A single glutamate on the target, a bacterial peptidyl-prolyl cis-trans isomerase, met the starting antibody Fv through charge pairing, aromatic packing and backbone hydrogen bonding. Every structure and binding outcome described here came from computation, and none was measured.

Target sequence: MSRQKLPSGLKIKDTQVGTGAVAERGKLVTIHYRCWQNKGESCGNSHETGQPYSFILGRRQAIAGLEYGVEGMKIGGIRQIVVSPHLAYGKNKVAGLPANAALRFEIELLNIQSPDPHQIPTTK

Starting Fv: VH: EVQLVQSGAEVKKPGESLRISCKGSGYDFTKSSISWVRQMPGKGLEWMGRIFLKRSKINYSPSFQGHVTLSADKSISTAYLQWSSLKASDTAIYYCARMYAKYRKNSESWGQGTLVTVSS VL: DIQMTQSPSSLSASVGDRVTITCRASQSFGHQFNWYQQKPGKAPKLLIYALLILMSGVPSRFSGRLSGTDFTLTISSLQPEDFATYYCQQLSSSPYTFGQGTKVEIK

In silico complex, binder last:
Amino acid sequence: MSRQKLPSGLKIKDTQVGTGAVAERGKLVTIHYRCWQNKGESCGNSHETGQPYSFILGRRQAIAGLEYGVEGMKIGGIRQIVVSPHLAYGKNKVAGLPANAALRFEIELLNIQSPDPHQIPTTK
Amino acid sequence: EVQLVQSGAEVKKPGESLRISCKGSGYDFTKSSISWVRQMPGKGLEWMGRIFLKRSKINYSPSFQGHVTLSADKSISTAYLQWSSLKASDTAIYYCARMYAKYRKNSESWGQGTLVTVSS
Amino acid sequence: DIQMTQSPSSLSASVGDRVTITCRASQSFGHQFNWYQQKPGKAPKLLIYALLILMSGVPSRFSGRLSGTDFTLTISSLQPEDFATYYCQQLSSSPYTFGQGTKVEIK
């Protein structure tokens, strides 16, 4: 089933379309990101640490807006998203974010791999 | 091009204070973070903490919380690791490290290490 | 805290050998994981970041793999310059712990 239908409260803009493999559910994706709130307050920046963020799409390992926002990206792509609170943390206060925080991301997809080692080398 | 240059070796006694430095050049110092790593003689690497230079946020390893202080002076592109009271067990080499990523490229730089010897 | 246990702690190998080093996490965590090489008297050098991504200039004989809580570094054909100590590091949950190291020595 295609994941091209976007949920209400998610806006997407590709600033660069990638040329590689496509991020799909069940895959381990690795991204660089910048996160900020509407008034510019940072909520994270993987470029600053040099530590990309990895998660398995479709396993609820990231906020829903980020999972939907990354799905369908191609490796090398850069995408901007705006995530309404219901696709982020909603009414909950978490680590330095107020309740009902809308989040903005700039995402670069670096890598896609299968989390299962179905192509393990046969050497022992 | 990108360089982290650390202050020279130190020989100290237990109870003395010390501040060692890590000076960055060849990049925008405020757009990254600096991590500090301890390596005791003959031992492995230990992550001590990280300072984010743009907003001066600091994350400490619980093992070092309250024992060391991380700081920076942005005007001279320098990060610091400081003890108010050294212990003999602080004898080690201390590295600063910077990792930064911009679109498809990661860069990594380490200081040369600062040997700190604490003995009576 | 997530503990990272490397195995073996040391190994002896010959040039041309396939070498595998495993780093096991004490509990399930995210997927931010690095491998470092350190030679005597030198600072560590990042080889692999974000689990599988080789740093620029690192030879393709180095590769990483994840299986469950086991992170594996493989050197497919050991070269003279690869004799060093190797460390894993998890970066998913602070504190960002290193493994205890694996020394790769010439046989």
């Amino acid at each position: 089933m295609s994941r091209q239908k976007l949920p209400s409260g998610l806006k997407i803009k590709d600033t660069q379309v990638g040329t590689g493999a496509v991020a799909e559910r069940g895959k381990l994706v690795t991204i660089h990101y910048r996160c900020w709130q509407n008034k510019g307050e940072s909520c994270g920046n993987s470029h600053e640490t040099g530590q990309p963020y990895s998660f398995i799409l479709g396993r609820r390992q990231a906020i829903a807006g980020l999972e939907y926002g990354v799905e369908g990206m191609k490796i090398g792509g850069i995408r901007q998203i705006v995530v309404s609170p219901h696709l982020a943390y909603g009414k909950n206060k978490v680590a330095g974010l107020p309740a009902n925080a809308a989040l903005r991301f700039e995402i670069e997809l670096l890598n896609i791999q299968s989390p299962d080692p179905h192509q393990i080398p046969t050497t022992k | 091009e990108v360089q982290l240059v650390q202050s020279g070796a130190e020989v100290k006694k237990p109870g003395e204070s010390l501040r060692i430095s890590c000076k960055g050049s060849g990049y925008d110092f405020t757009k990254s973070s600096i991590s500090w790593v301890r390596q005791m003689p003959g031992k492995g690497l230990e992550w001590m903490g990280r300072i984010f230079l743009k907003r001066s946020k600091i994350n400490y390893s619980p093992s070092f919380q309250g024992h060391v202080t991380l700081s920076a002076d942005k005007s001279i592109s320098t990060a610091y690791l400081q003890w108010s009271s050294l212990k003999a067990s602080d004898t080690a080499i201390y590295y600063c490290a910077r990792m930064y990523a911009k679109y498809r490229k990661n860069s990594e730089s380490w200081g040369q290490g600062t040997l700190v010897t604490v003995s009576s | 805290d997530i503990q990272m246990t490397q195995s073996p702690s040391s190994l002896s190998a010959s040039v041309g050998d396939r070498v595998t080093i495993t780093c096991r996490a004490s509990q399930s965590f995210g997927h931010q994981f690095n491998w470092y090489q350190q030679k005597p008297g030198k600072a560590p050098k990042l080889l692999i970041y974000a689990l599988l991504i080789l740093m620029s200039g690192v030879p393709s004989r180095f590769s990483g793999r994840l299986s469950g809580t086991d992170f594996t570094l493989t050197i497919s054909s050991l070269q003279p310059e690869d004799f060093a100590t190797y460390y894993c590091q998890q970066l998913s949950s602070s504190p960002y712990t290193f493994g205890q190291g694996t020394k790769v020595e010439i046989k």

Numbering is sequential along each chain. Binder residues are marked VH or VL, and unmarked residues belong to the target. The glutamate, E48, engaged VH S33, VH F52 and VH R55. VH CDR3 reached H32, H47 and E108, while VL covered Q51 through S54.

Design 1 combined VH M99Y with VL L52Y and was expected to hurt binding. VH M99 had grazed H47 through G50, and VL L52 had rested against Q113. The tyrosines may have been too bulky, but no reliable pose emerged to show this. The starting Fv remained the baseline.

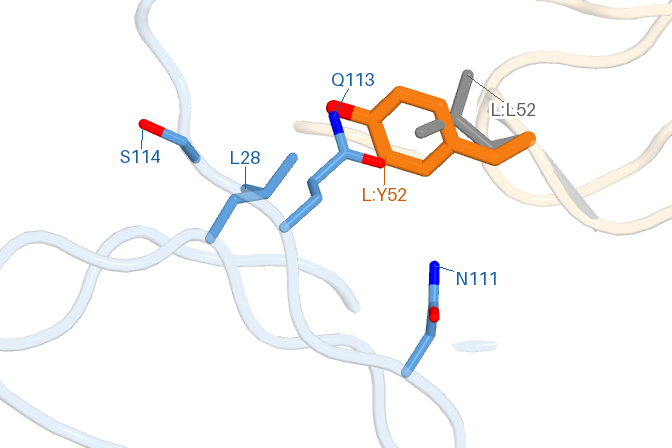
VL L52Y overlaid on the earlier pose near N111 and Q113, with the old side chain gray, the new one orange and target residues blue. The close-ups each come from a single predicted structure, whose polar contacts are dashed; the discussion ignores those that don't recur across predictions.

Design 2, VH A101L with VL H31Y, was expected to help and became the baseline. VL Y31 kept the histidine's contacts with L28 and S54, added F55, I56 and P121, and hydrogen-bonded to Q61. The pose shifted, and VH L101 lay against P52, its backbone bonding to H32 instead of H47. Broader nonpolar coverage plausibly explained the gain, though neither change was tested alone.

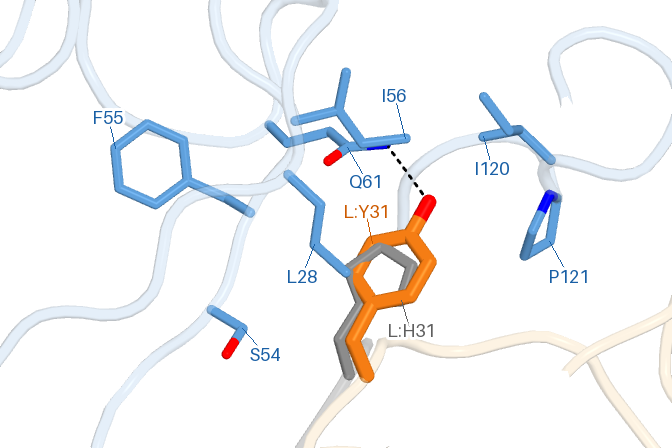
VL H31Y among L28, S54, F55, I56, Q61 and P121.

In design 3, VH L101I and VL L91T were expected to help, and both were kept. The isoleucine preserved the contacts with H32 and P52. VL T91 still lay against Q51 but also hydrogen-bonded to it, suggesting that a small hydroxyl side chain suited this amide.

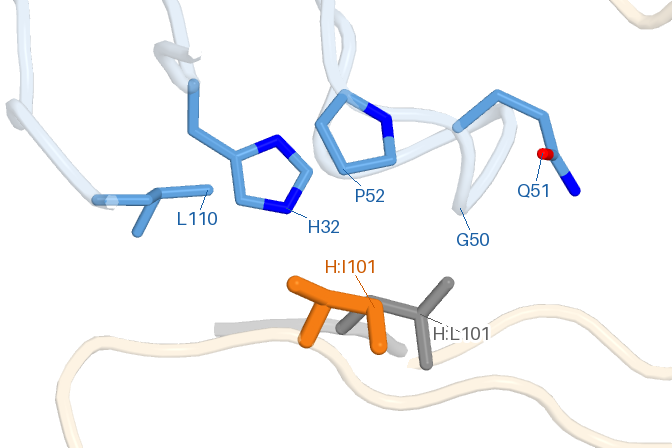
VH L101I beside H32, G50 and P52.

Design 4 introduced VH S33A, VH Y103L and VL L51A, a set that was expected to help and was carried forward. VH A33 restored a backbone-to-backbone bond with E48 lost in design 3. VH L103 settled against L110, a natural aliphatic partner, whereas the tyrosine had contacted I75 and G76. VH Y100 gained packing with H32 and a hydrogen bond to H47. VL position 51 had no stable contact before or after.

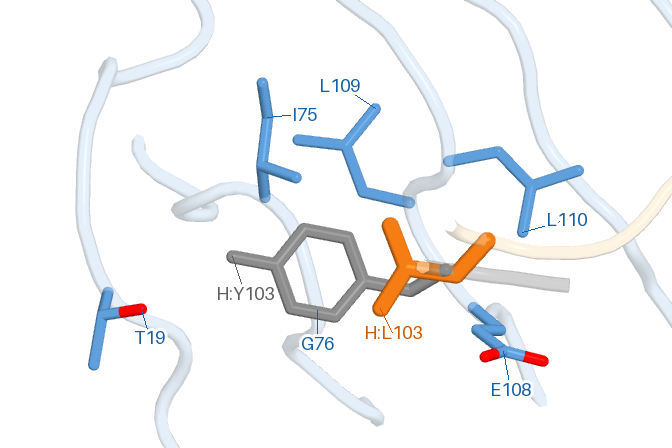
VH Y103L with I75, G76 and L110.

Design 5 carried VH A33P, VH F52D and VH I101L and was expected to hurt badly. It could not be placed reliably. Proline lacks the amide hydrogen that may have bonded to E48, and aspartate replaced a ring lying on E48 and T49 with a potentially repulsive charge.

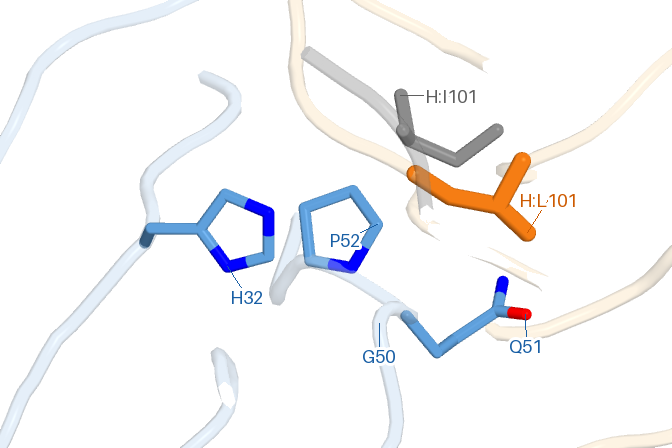
VH I101L overlaid on the earlier pose near H32, G50 and P52.

Design 6 paired VH I101L with VL I53E and was expected to make little difference, so design 4 remained the baseline. The leucine kept the backbone bonds to H32 and G50 but lost contact with P52. VL E53 traded packing against N111 for a hydrogen bond to Q113, and VH K102 gained a salt bridge with E108. Gains and losses apparently balanced.

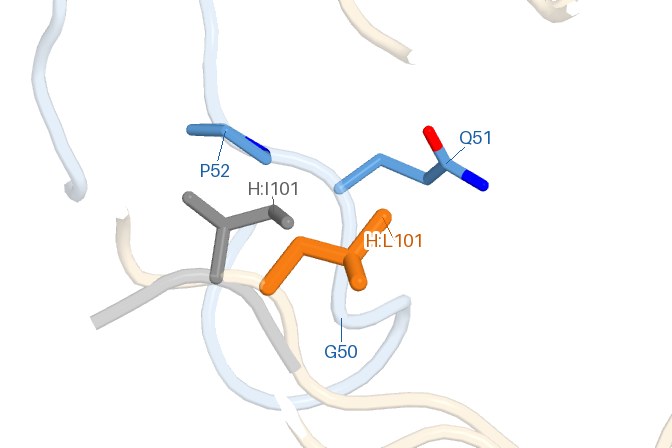
VH I101L next to G50, Q51 and P52.

VL A50I and VL I53E, together in design 7, were expected to hurt considerably. The alanine had only brushed L28, T30 and S54, whereas the isoleucine pressed on P52. The glutamate again left N111 for Q113. Meanwhile VH Y100 lost its hold on H32 and H47, which may have outweighed the local gains.

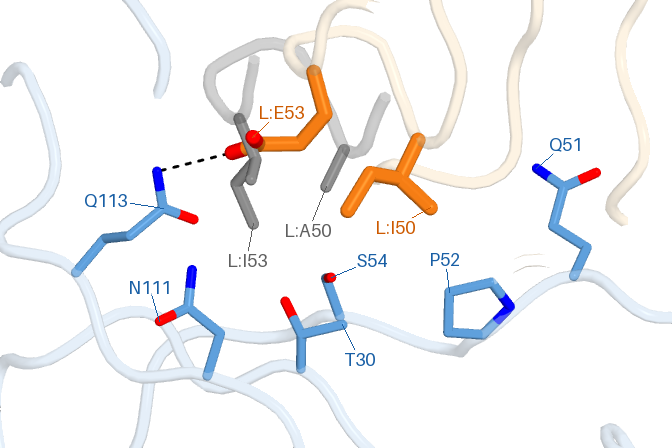
VL A50I and VL I53E with P52, N111 and Q113.

Design 8 comprised VH Y100V, VL S28H and VL Y49L and was expected to hurt severely. None of the new side chains held a stable contact. VH Y100 had engaged H32, H47 and G50, and VL Y49 had covered P52, so the shorter replacements probably could not reach as far as the rings.

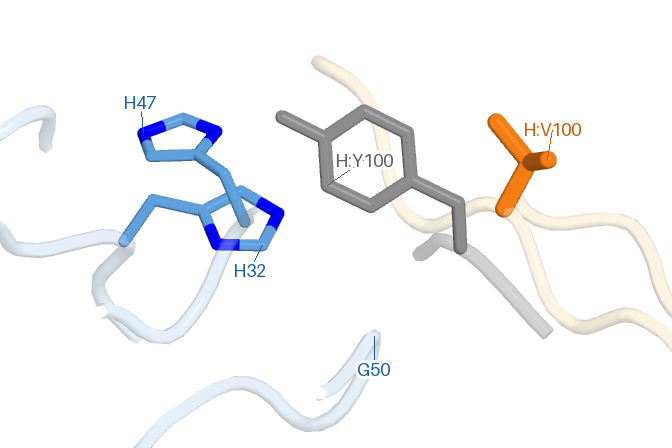
VH Y100V near H32, H47 and G50.

With VH R55T, VH Y100F and VL I53D, design 9 was expected to hurt greatly. The threonine gave up the salt bridge to E48. Phenylalanine, lacking the hydroxyl, lost the bond to H47 and merely skimmed G50. New hydrogen bonds from VL D53 to T30, N111 and Q113 evidently did not compensate.

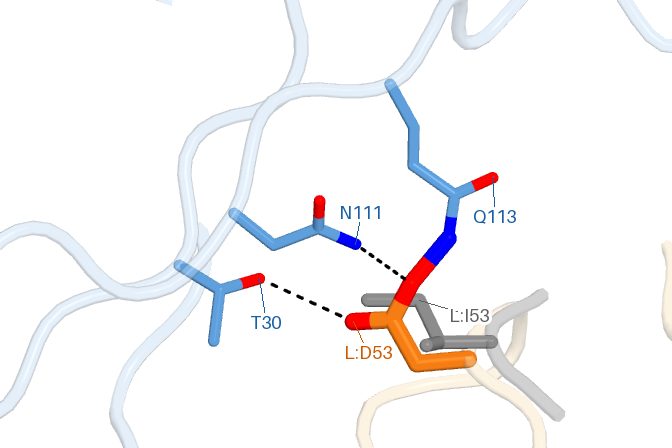
VL I53D with T30, N111 and Q113.

Design 10, VH K102T plus VL A50I, was expected to hurt. VH position 102 stayed at the fringe of L110, while VL I50 now leaned on S54. VL Q32 lost its contacts with Y53 and S54, perhaps through crowding, and VH Y100 parted from H32.

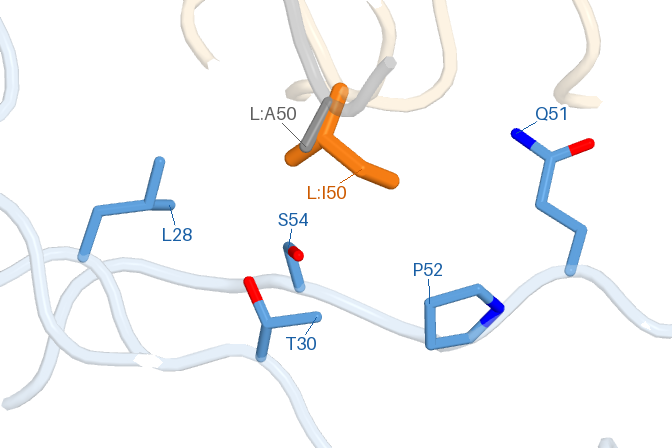
VL A50I near L28, T30, P52 and S54.

The changes in design 11, VH Y100L and VL Q32E, were expected to hurt substantially, and no dependable pose resulted. Leucine could not reproduce the tyrosine's side-chain hydrogen bonding at H47. Glutamate lacked the donor with which VL Q32 had probably bonded to the S54 backbone.

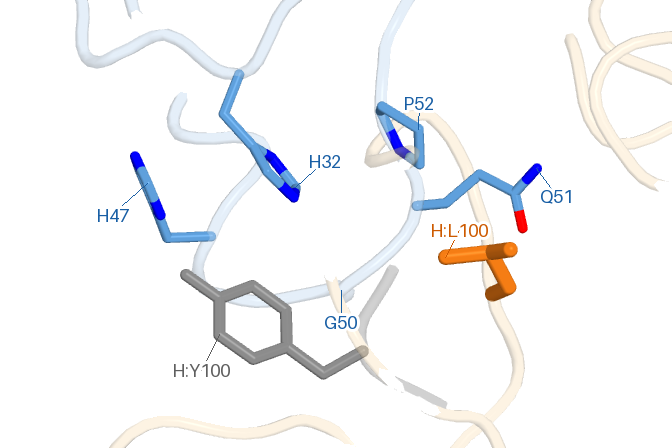
VH Y100L overlaid on the earlier pose beside H32, H47 and G50.

Design 12 added VH S32N, VH I101L, VL A50I and VL I53E to design 4; it was expected to help and became the baseline. Where the serine had only grazed E48, VH N32 hydrogen-bonded to the H47 backbone. VH L101 kept its backbone bonds, VL I50 took over its contact with P52, and VL E53 had no stable partner. VH K102 engaged E108 and L110. The contrast with design 7 suggested that the VL pair depended on its VH context, although the asparagine's share was not isolated.

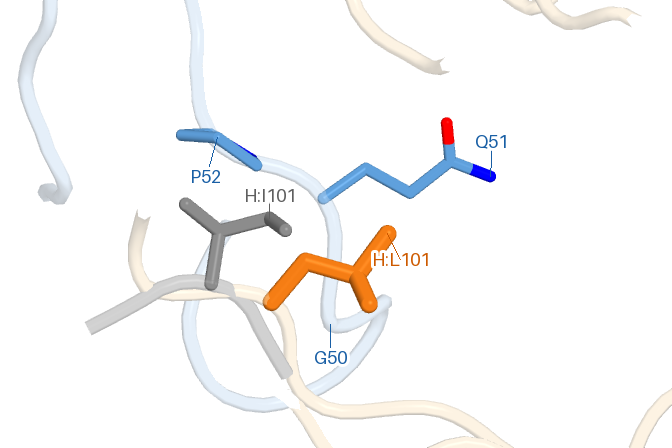
VH I101L alongside G50, Q51 and P52.

Design 13, with VH K102T and VL F29I, was expected neither to help nor to hurt and was not kept. The threonine lost the E108 salt bridge, and VL position 29 still lacked a stable contact. New backbone bonds from VL L66 and VL G68 to the target's C-terminal tail may have offset the loss.

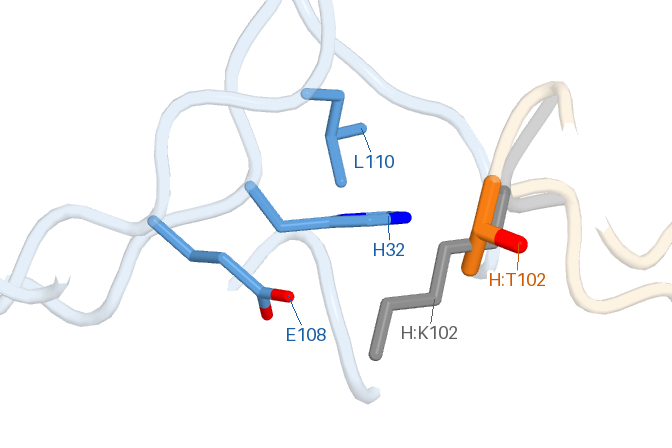
VH K102T with H32, E108 and L110.

VH A33N, VH Y100L, VH L103N and VL G30Y made up design 14, which was expected to hurt heavily. No trustworthy pose was found. Possible causes included removal of the ring at H47, a polar group where VH L103 had met T30, L110 and N111, and added bulk near E48 and P121.

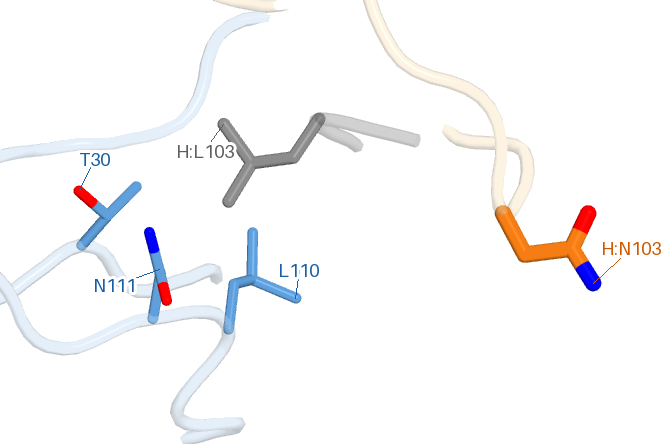
VH L103N overlaid on the earlier pose near T30, L110 and N111.

Design 15 combined VH L101S, VH L103Y, VL Y31H and VL I50A and was expected to hurt markedly. It too lacked a reliable pose. The reversions withdrew side chains that had covered L110, I56, P121 and P52, and serine shortened the residue bonded to H32 and G50, so lost nonpolar packing was a plausible cause.

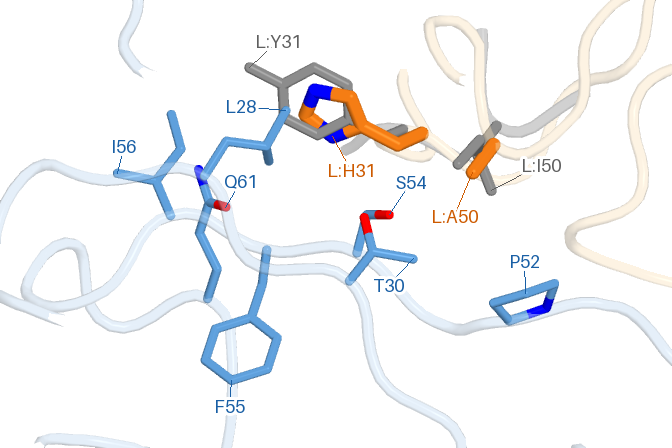
VL Y31H and VL I50A near L28, P52, S54 and I56.

Design 12 was the best overall, with a confidently modelled interface and predicted binding far better than that of the starting Fv.

Final Fv: VH: EVQLVQSGAEVKKPGESLRISCKGSGYDFTKNAISWVRQMPGKGLEWMGRIFLKRSKINYSPSFQGHVTLSADKSISTAYLQWSSLKASDTAIYYCARMYLKLRKNSESWGQGTLVTVSS VL: DIQMTQSPSSLSASVGDRVTITCRASQSFGYQFNWYQQKPGKAPKLLIYIALELMSGVPSRFSGRLSGTDFTLTISSLQPEDFATYYCQQTSSSPYTFGQGTKVEIK

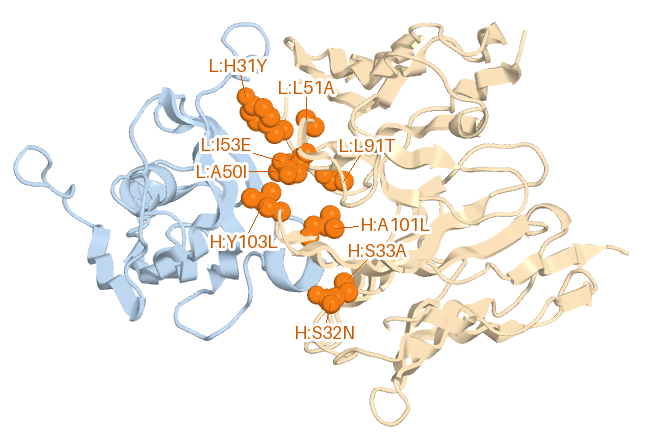
The final complex, with the target pale blue, the binder pale orange and side chains that differ from the start as orange spheres.

Taken together, the predictions favored a tyrosine at VH 100, set against H32, H47 and G50. Every design that replaced it fared far worse, although each carried other changes. Around H47 and E48, they favored an amide at VH 32, a small residue at VH 33, an aromatic ring at VH 52 and a positive charge at VH 55. Leucine or isoleucine suited VH 101, and leucine at VH 103 matched L110, whereas the salt bridge from VH K102 appeared dispensable.

In VL, the predictions favored tyrosines at 31 and 49 for packing, glutamine at 32 for the target's backbone, and threonine at 91 for Q51. Isoleucine at VL 50 succeeded only in a design where VH Y100 kept all its contacts. They disfavored combinations that put proline or an acid beside E48, made VH 103 polar, or gained peripheral hydrogen bonds at the expense of the contacts with H47 and E48.